A binder for this site has to satisfy two kinds of chemistry at once. Side chains from two target helices form a greasy patch, while acidic and basic residues sit around it, close enough that a misplaced charge or an unpaired polar group could be costly. The target is a YbaK/EbsC family protein from the TACK group, and the binder is a 69-residue minibinder. Every structure and every outcome here was computed, not measured, and may be mistaken.

Target sequence: MFKQYNDRMLQDYIKEKGVDAEILYFKEHTMTVEAAAENLKVSKDRIIKSILVLNEKNEPFLIILNGDRKISFKKVANVTGSEYIRLAKAREVKEILGYEIGSVPPIFHKNSVRTFVDERVLGYDYVIGGGGSTHSLLKIRPIDIVKLTNASVFDISE

Starting binder sequence: SKTKLDKLDKKFGAFYRQLLEKVEKEAPNPNDKELIKKVREAFIQFVKGELTADELSEKLDEFEEEAKQ

Predicted starting complex, target first:
């Protein structure tokens, strides 16, 4: 039986690792970037998303960027040495990372995946990302994202 | 330690964001792009344990002076 990752496992992970991070819970089942920013009274620029992509060889990469920006597939292909990049399908996200689309945290995944952080993410002392469920978010420092995922940092958004 | 790291994260983030905004608002300047690269590389060295927090803070002071020239 596939073991799905969730917010409770993420909480245990951040406690075990001693990460200065916090899972934030909300009553609403659906969160948008706008709703998250308003509820937290923070700039939308602090909201991040974690997007799984694959190249022509079906090699997976995790792309972490601000929620208001788009992945530059050209820039990602360039820094990964890939011919082209595509978004992962929902089944690929669940199989590879262990989460549903929209719930993917920037850390703690079923499988280790080469991770790339857009350089703009580093512009804040904390950011808000997916928290492992439709009703949770993760407040975390970018330095801890990079450290825990061994991410490379590039200009990969538009 | 934790308070020191928090101050360093804020210092780094504010400075780095300011540099990125400058490049986006103005005509591209090779010196600004090179400085962004240096700042990013120093951050990565710090994350890897190749720089201490004090060393990164000192480098940020140097980069801030470079940005004024």
């Amino acid at each position: 039986m596939f073991k799905q990752y969730n917010d409770r496992m993420l909480q245990d992970y951040i406690k075990e690792k001693g990460v200065d991070a916090e899972i934030l819970y909300f009553k609403e089942h659906t969160m948008t970037v706008e709703a998250a920013a308003e509820n937290l009274k923070v700039s939308k620029d602090r909201i991040i998303k974690s997007i799984l992509v694959l190249n022509e060889k079906n090699e997976p990469f995790l792309i972490i960027l601000n929620g208001d920006r788009k992945i530059s597939f050209k820039k990602v292909a360039n820094v990964t040495g890939s011919e082209y990049i595509r978004l992962a399908k929902a089944r690929e996200v669940k199989e590879i990372l262990g989460y549903e689309i929209g719930s993917v945290p920037p850390i703690f995944h079923k499988n280790s995946v080469r991770t790339f952080v857009d350089e703009r993410v580093l512009g804040y002392d904390y950011v808000i990302g997916g928290g492992g469920s439709t009703h949770s978010l993760l407040k975390i420092r970018p330095i801890d994202i990079v450290k825990l995922t061994n991410a490379s940092v590039f200009d990969i958004s538009e | 330690s934790k308070t020191k790291l928090d101050k360093l994260d804020k210092k780094f983030g504010a400075f780095y964001r300011q540099l990125l905004e400058k490049v986006e608002k103005e005509a591209p300047n090779p010196n600004d792009k090179e400085l962004i690269k240096k700042v990013r590389e120093a951050f990565i060295q710090f994350v890897k344990g190749e720089l201490t927090a004090d060393e990164l803070s000192e480098k940020l002071d140097e980069f801030e002076e470079e940005a004024k020239q």

In the starting model, the binder's helix 1 ran along the target's E119 to D125, with Y16 and F12 on L122, R17 at G123 and Y124, and E24 paired with R120. Helix 2 placed F43, F46 and V47 against the target's I143 region, and R40 beside E119 and V153. This design was the first reference. Each variant below was compared with the reference of the moment, which was replaced only when a variant was predicted to do better.

## Variant 1: Y to F at position 16

Changing Y to F at position 16, in the middle of helix 1, was predicted to make the binder hold much more tightly, and the mutation was carried forward. Y16 had hydrogen-bonded to the target's E119 while lying against E119 and L122. F16 gave up that bond but kept both neighbors, and the binder's F43 gained contact with V146. Perhaps the hydroxyl cost more to bury beside L122 than its hydrogen bond repaid.

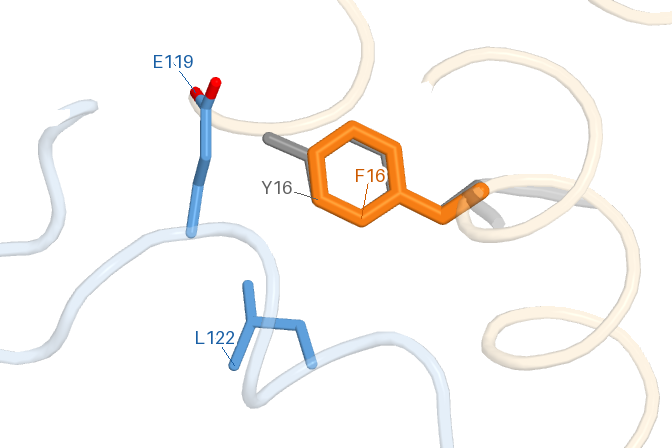
Y to F at position 16, with the old side chain in gray, the new one in orange and the target's E119 and L122 in blue. These views use one predicted model apiece and draw its polar contacts as dashes; the text goes by what most predictions agree on, which may be fewer bonds.

## Variant 2: F to M at position 12

The mutation from F to M at position 12 was expected to hurt binding badly, so the reference kept F12. One helical turn before F16, F12 had rested on the target's L122; M12 hardly met that residue at all. The likely loss is the broad contact of an aromatic ring, which a thin, flexible chain did not replace.

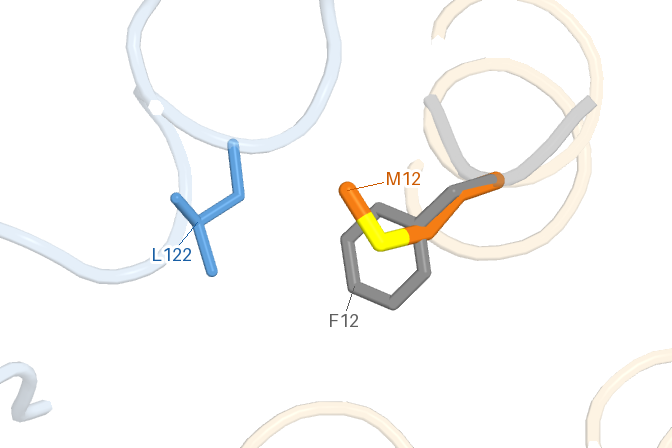
F to M at position 12, shown with the target's L122.

## Variant 3: R to A at position 40

With R replaced by A at position 40 in helix 2, the variant was predicted to bind much more weakly and was set aside. R40 had done several jobs: a salt bridge to the target's E119, a side-chain hydrogen bond to the backbone of V153, and packing against V153. A40 kept no lasting contact with the target. A short, uncharged side chain probably left E119 without its partner.

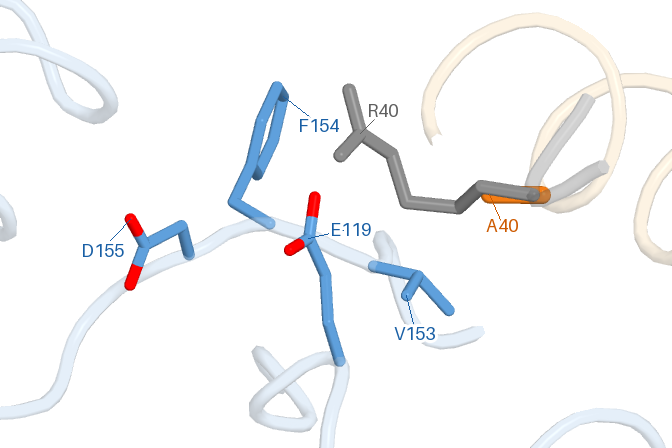
R to A at position 40, shown with the target's E119, V153, F154 and D155.

## Variant 4: R to M at position 17

M in place of R at position 17 was expected to hurt a great deal, and R17 stayed. In helix 1 of the reference, R17 reached the target's G123 and Y124, its side chain hydrogen-bonding to the backbone of G123. The model could not settle on a reliable placement for the variant, so its new contacts are unknown. M has similar length but cannot make that hydrogen bond, which may be the reason.

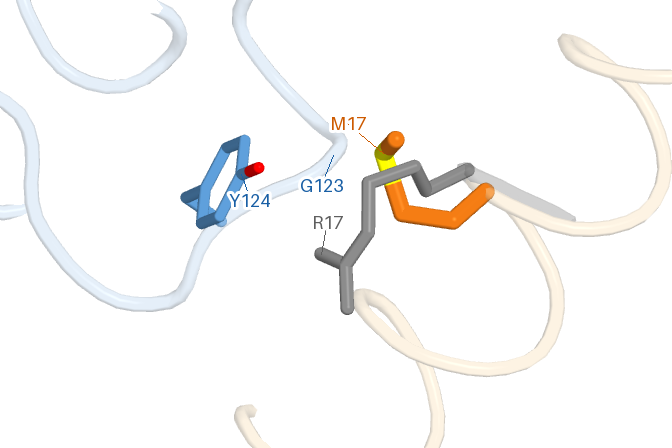
R to M at position 17, laid onto the earlier design's pose, with the target's G123 and Y124.

## Variant 5: E to L at position 24

Swapping E for L at position 24, toward the end of helix 1, was predicted to weaken binding severely; the reference did not change. E24 had formed salt bridges with the target's R69 and R120. No trustworthy bound arrangement came out for L24. Its side chain carries no charge, so it had nothing to offer two arginines in place of those pairings.

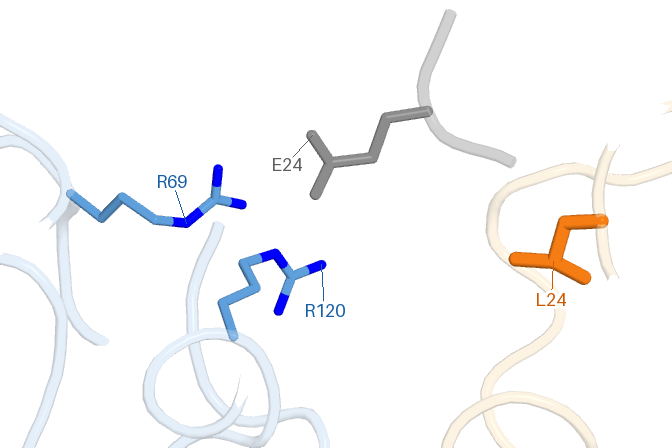
E to L at position 24, laid onto the earlier design's pose, with the target's R69 and R120.

## Variant 6: V to Q at position 47

The variant with Q instead of V at position 47 was predicted to bind far more weakly, and V47 was retained. V47, in helix 2, had nestled against the target's I143, V146 and K147. Where Q47 would sit was left uncertain by the model. Putting a polar amide against I143 and V146 was probably unfavorable.

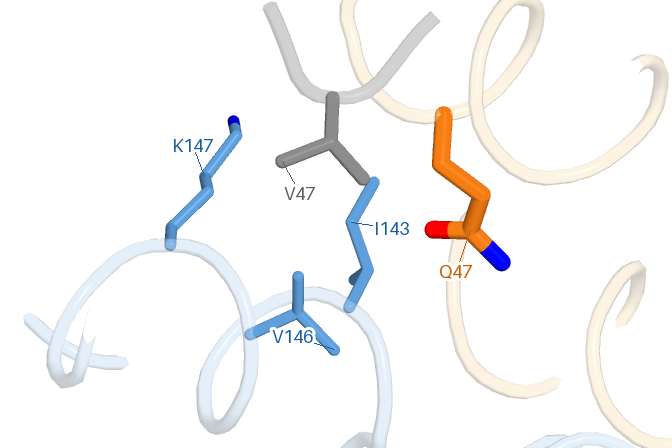
V to Q at position 47, laid onto the earlier design's pose, with the target's I143, V146 and K147.

## Variant 7: R to Y at position 17

Position 17 was changed again, this time from R to Y, and the mutation was expected to hurt just as seriously as M had. The reference still carried R17, with its hydrogen bond to the backbone of G123 and its contact with Y124. The pose of the Y17 variant could not be trusted. Y can hydrogen-bond, so losing that ability cannot be the whole story; what M and Y both lack is arginine's positive charge and long polar reach.

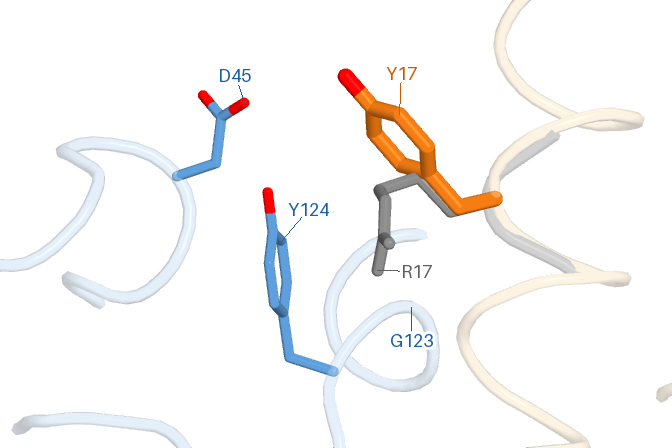
R to Y at position 17, laid onto the earlier design's pose, with the target's D45, G123 and Y124.

## Variant 8: L to F at position 20

Replacing L with F at position 20 in helix 1 was predicted to cost a large amount of binding, and the reference stood. L20 had lain against the target's E119 and R120, and F20 touched the same two residues. The difference appeared nearby, where the binder's F16 lost its contact with E119. The bulkier ring may have crowded its surroundings.

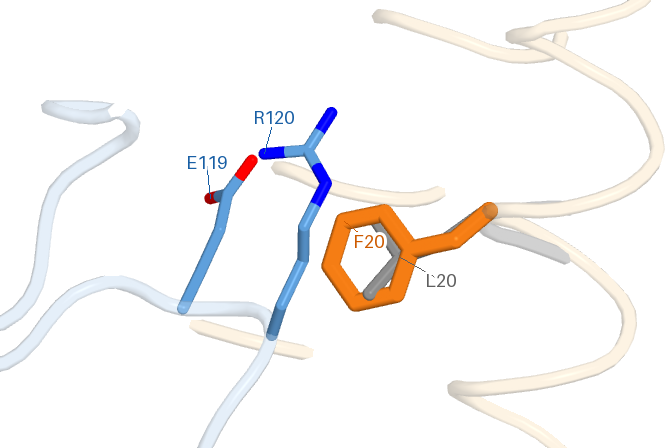
L to F at position 20, shown with the target's E119 and R120.

## Variant 9: V to Y at position 47

Y in place of V at position 47 was expected to be strongly harmful, so V47 remained. Y47 did find a new hydrogen bond to the target's R141 and still met I143, but it left V146 and K147. Around it, the binder's F43 lost V146 and F46 lost I143, while D6 moved out of the neighborhood of the like-charged D20 of the target. The larger side chain seems to have displaced more greasy contact than its new bond was worth.

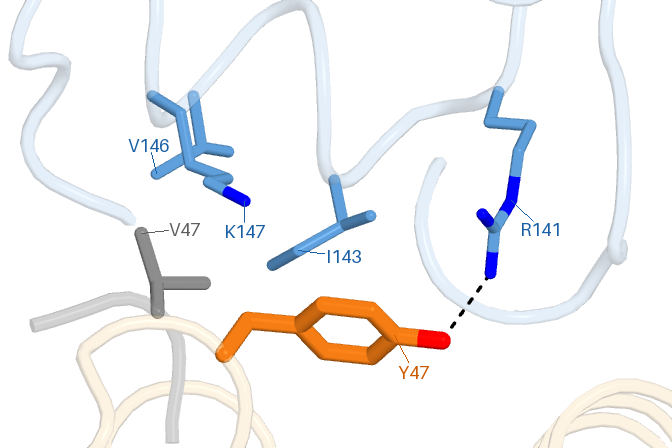
V to Y at position 47, shown with the target's R141, I143, V146 and K147.

## Variant 10: L to A at position 20

At position 20 the next mutation went the other way in size, from L to A, and it too was predicted to bind much more weakly. The reference kept L20 and its packing against the target's E119 and R120. For A20 the model gave no dependable placement. The small side chain probably could not fill the space that L20 had covered.

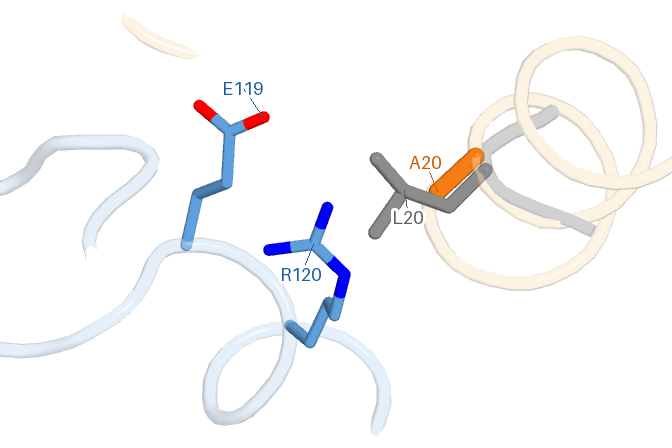
L to A at position 20, shown with the target's E119 and R120.

## Variant 11: F to Q at position 16

The F16 gained in the first variant was now changed to Q, a mutation expected to hurt heavily; F16 was kept. F16 had covered the target's E119 and L122, whereas the binding mode with Q16 was too uncertain to read. Q brings a polar group to L122 without the aromatic ring that both Y and F provide.

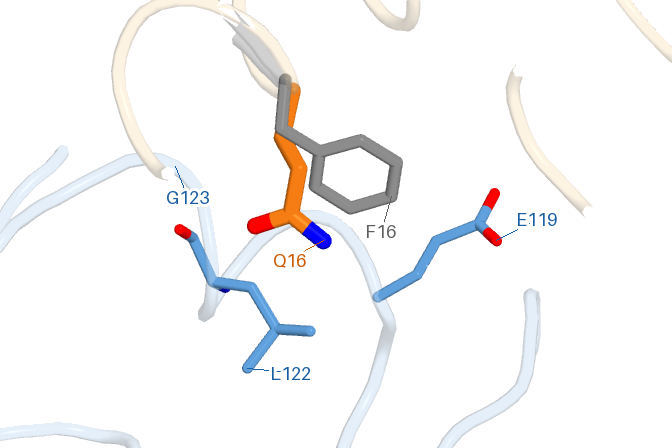
F to Q at position 16, laid onto the earlier design's pose, with the target's E119, L122 and G123.

## Variant 12: E to W at position 24

Turning E into W at position 24 was predicted to loosen binding greatly, and the reference held on to E24. W24 still lay against the target's R120, but the salt bridges to R69 and R120 were gone. Contact with one arginine apparently did not make up for the missing negative charge.

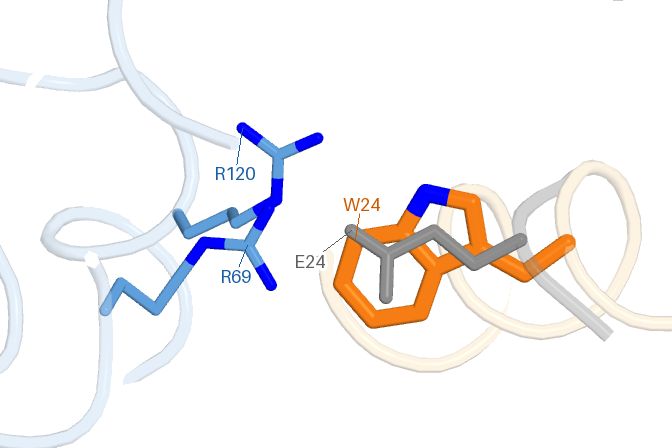
E to W at position 24, shown with the target's R69 and R120.

## Variant 13: F to R at position 43

R for F at position 43 in helix 2 was expected to be very damaging, and the reference was left alone. F43 had sat among the target's L122, I143 and V146. With R43, the model offered no reliable view of the interface. A positive charge is a poor match for three greasy neighbors.

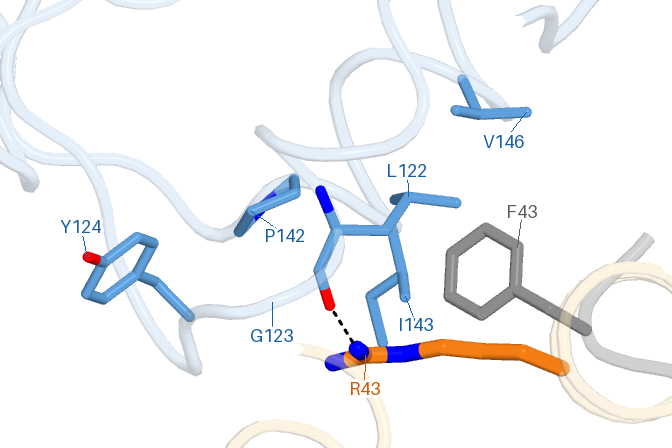
F to R at position 43, shown with the target's L122, G123, Y124, P142, I143 and V146.

## Variant 14: G to A at position 13

Exchanging G for A at position 13 in helix 1 was predicted to tighten binding clearly, and the variant became the new reference. G13 had made only slight contact with the target; A13 packed against G123, Y124 and D125. The binder's K10 gained a salt bridge with D125, although D9 lost its packing there and F12 lost L122. The added methyl group may have helped both by filling space and by favoring a helix, which glycine tends to loosen.

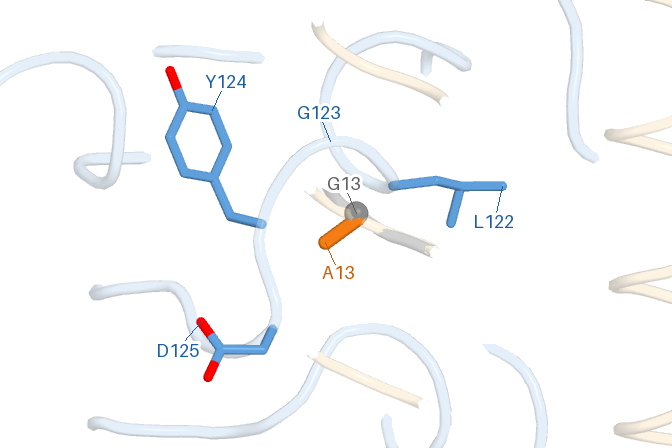
G to A at position 13, shown with the target's L122, G123, Y124 and D125.

## Variant 15: L to F at position 56

In helix 3, the mutation from L to F at position 56 was expected to hurt severely, and L56 was kept. L56 had no lasting contact with the target, and the variant's pose was unreliable, so the contacts do not explain the result. A larger side chain may have disturbed the binder itself, but that is only a guess.

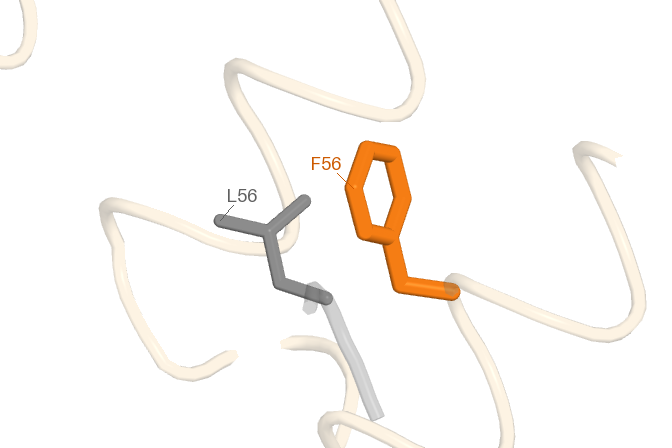
L to F at position 56, laid onto the earlier design's pose, with no target residue close enough to be drawn.

## Variant 16: I to V at position 44

Trimming I to V at position 44 in helix 2 was predicted to leave binding essentially unchanged, so the reference kept I44. Both side chains packed against the target's V153. They are similar in shape and equally greasy, which fits the lack of a difference.

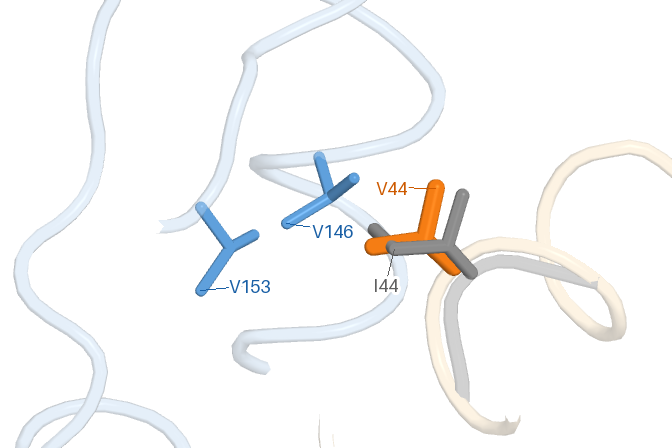
I to V at position 44, shown with the target's V146 and V153.

## The best design and what this target wants

The best design overall was the reference after variant 14, which differs from the start by two mutations: Y to F at position 16 and G to A at position 13.

Final binder sequence: SKTKLDKLDKKFAAFFRQLLEKVEKEAPNPNDKELIKKVREAFIQFVKGELTADELSEKLDEFEEEAKQ

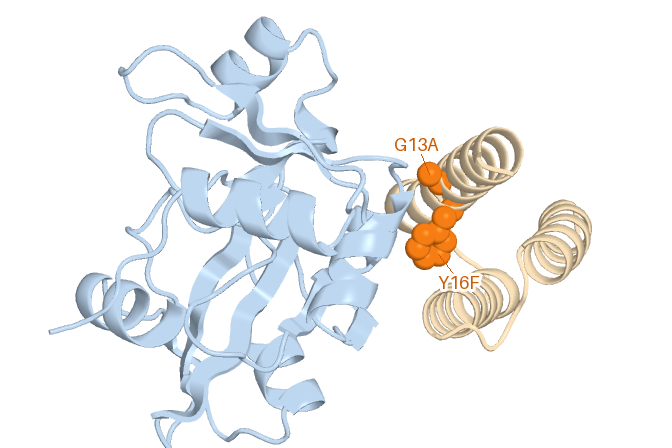
The whole final complex, with the target in pale blue, the binder in pale orange and the side chains that differ from the start as orange spheres.

The predictions favor a greasy core with charged partners around it. Position 16 wants an aromatic ring, preferably without a hydroxyl, against the target's L122. Position 43 also suits F, and a positive charge there should be avoided. Position 47 wants something small and greasy beside I143 and V146: both polar Q and bulky Y were expected to hurt. Position 20 favors L, since both a larger and a smaller side chain did worse. Position 44 tolerates either I or V.

Around that core, the charges should match. Position 24 needs a negative charge facing the target's R69 and R120, and neither L nor W could stand in for it. Position 40 favors R, which serves both E119 and V153, though only A was tried instead. Position 17 favors R at the backbone of G123, and M and Y were both poor substitutes.

Two lessons carry more doubt. A small methyl at position 13 was favored over none, but nothing larger was tested. F was favored over M at position 12, yet the best design no longer shows F12 packing on L122, so that contact may not be the full reason. Finally, position 56 is a reminder that a residue away from the target can still matter: a larger side chain there is best avoided, even though the interface does not show why.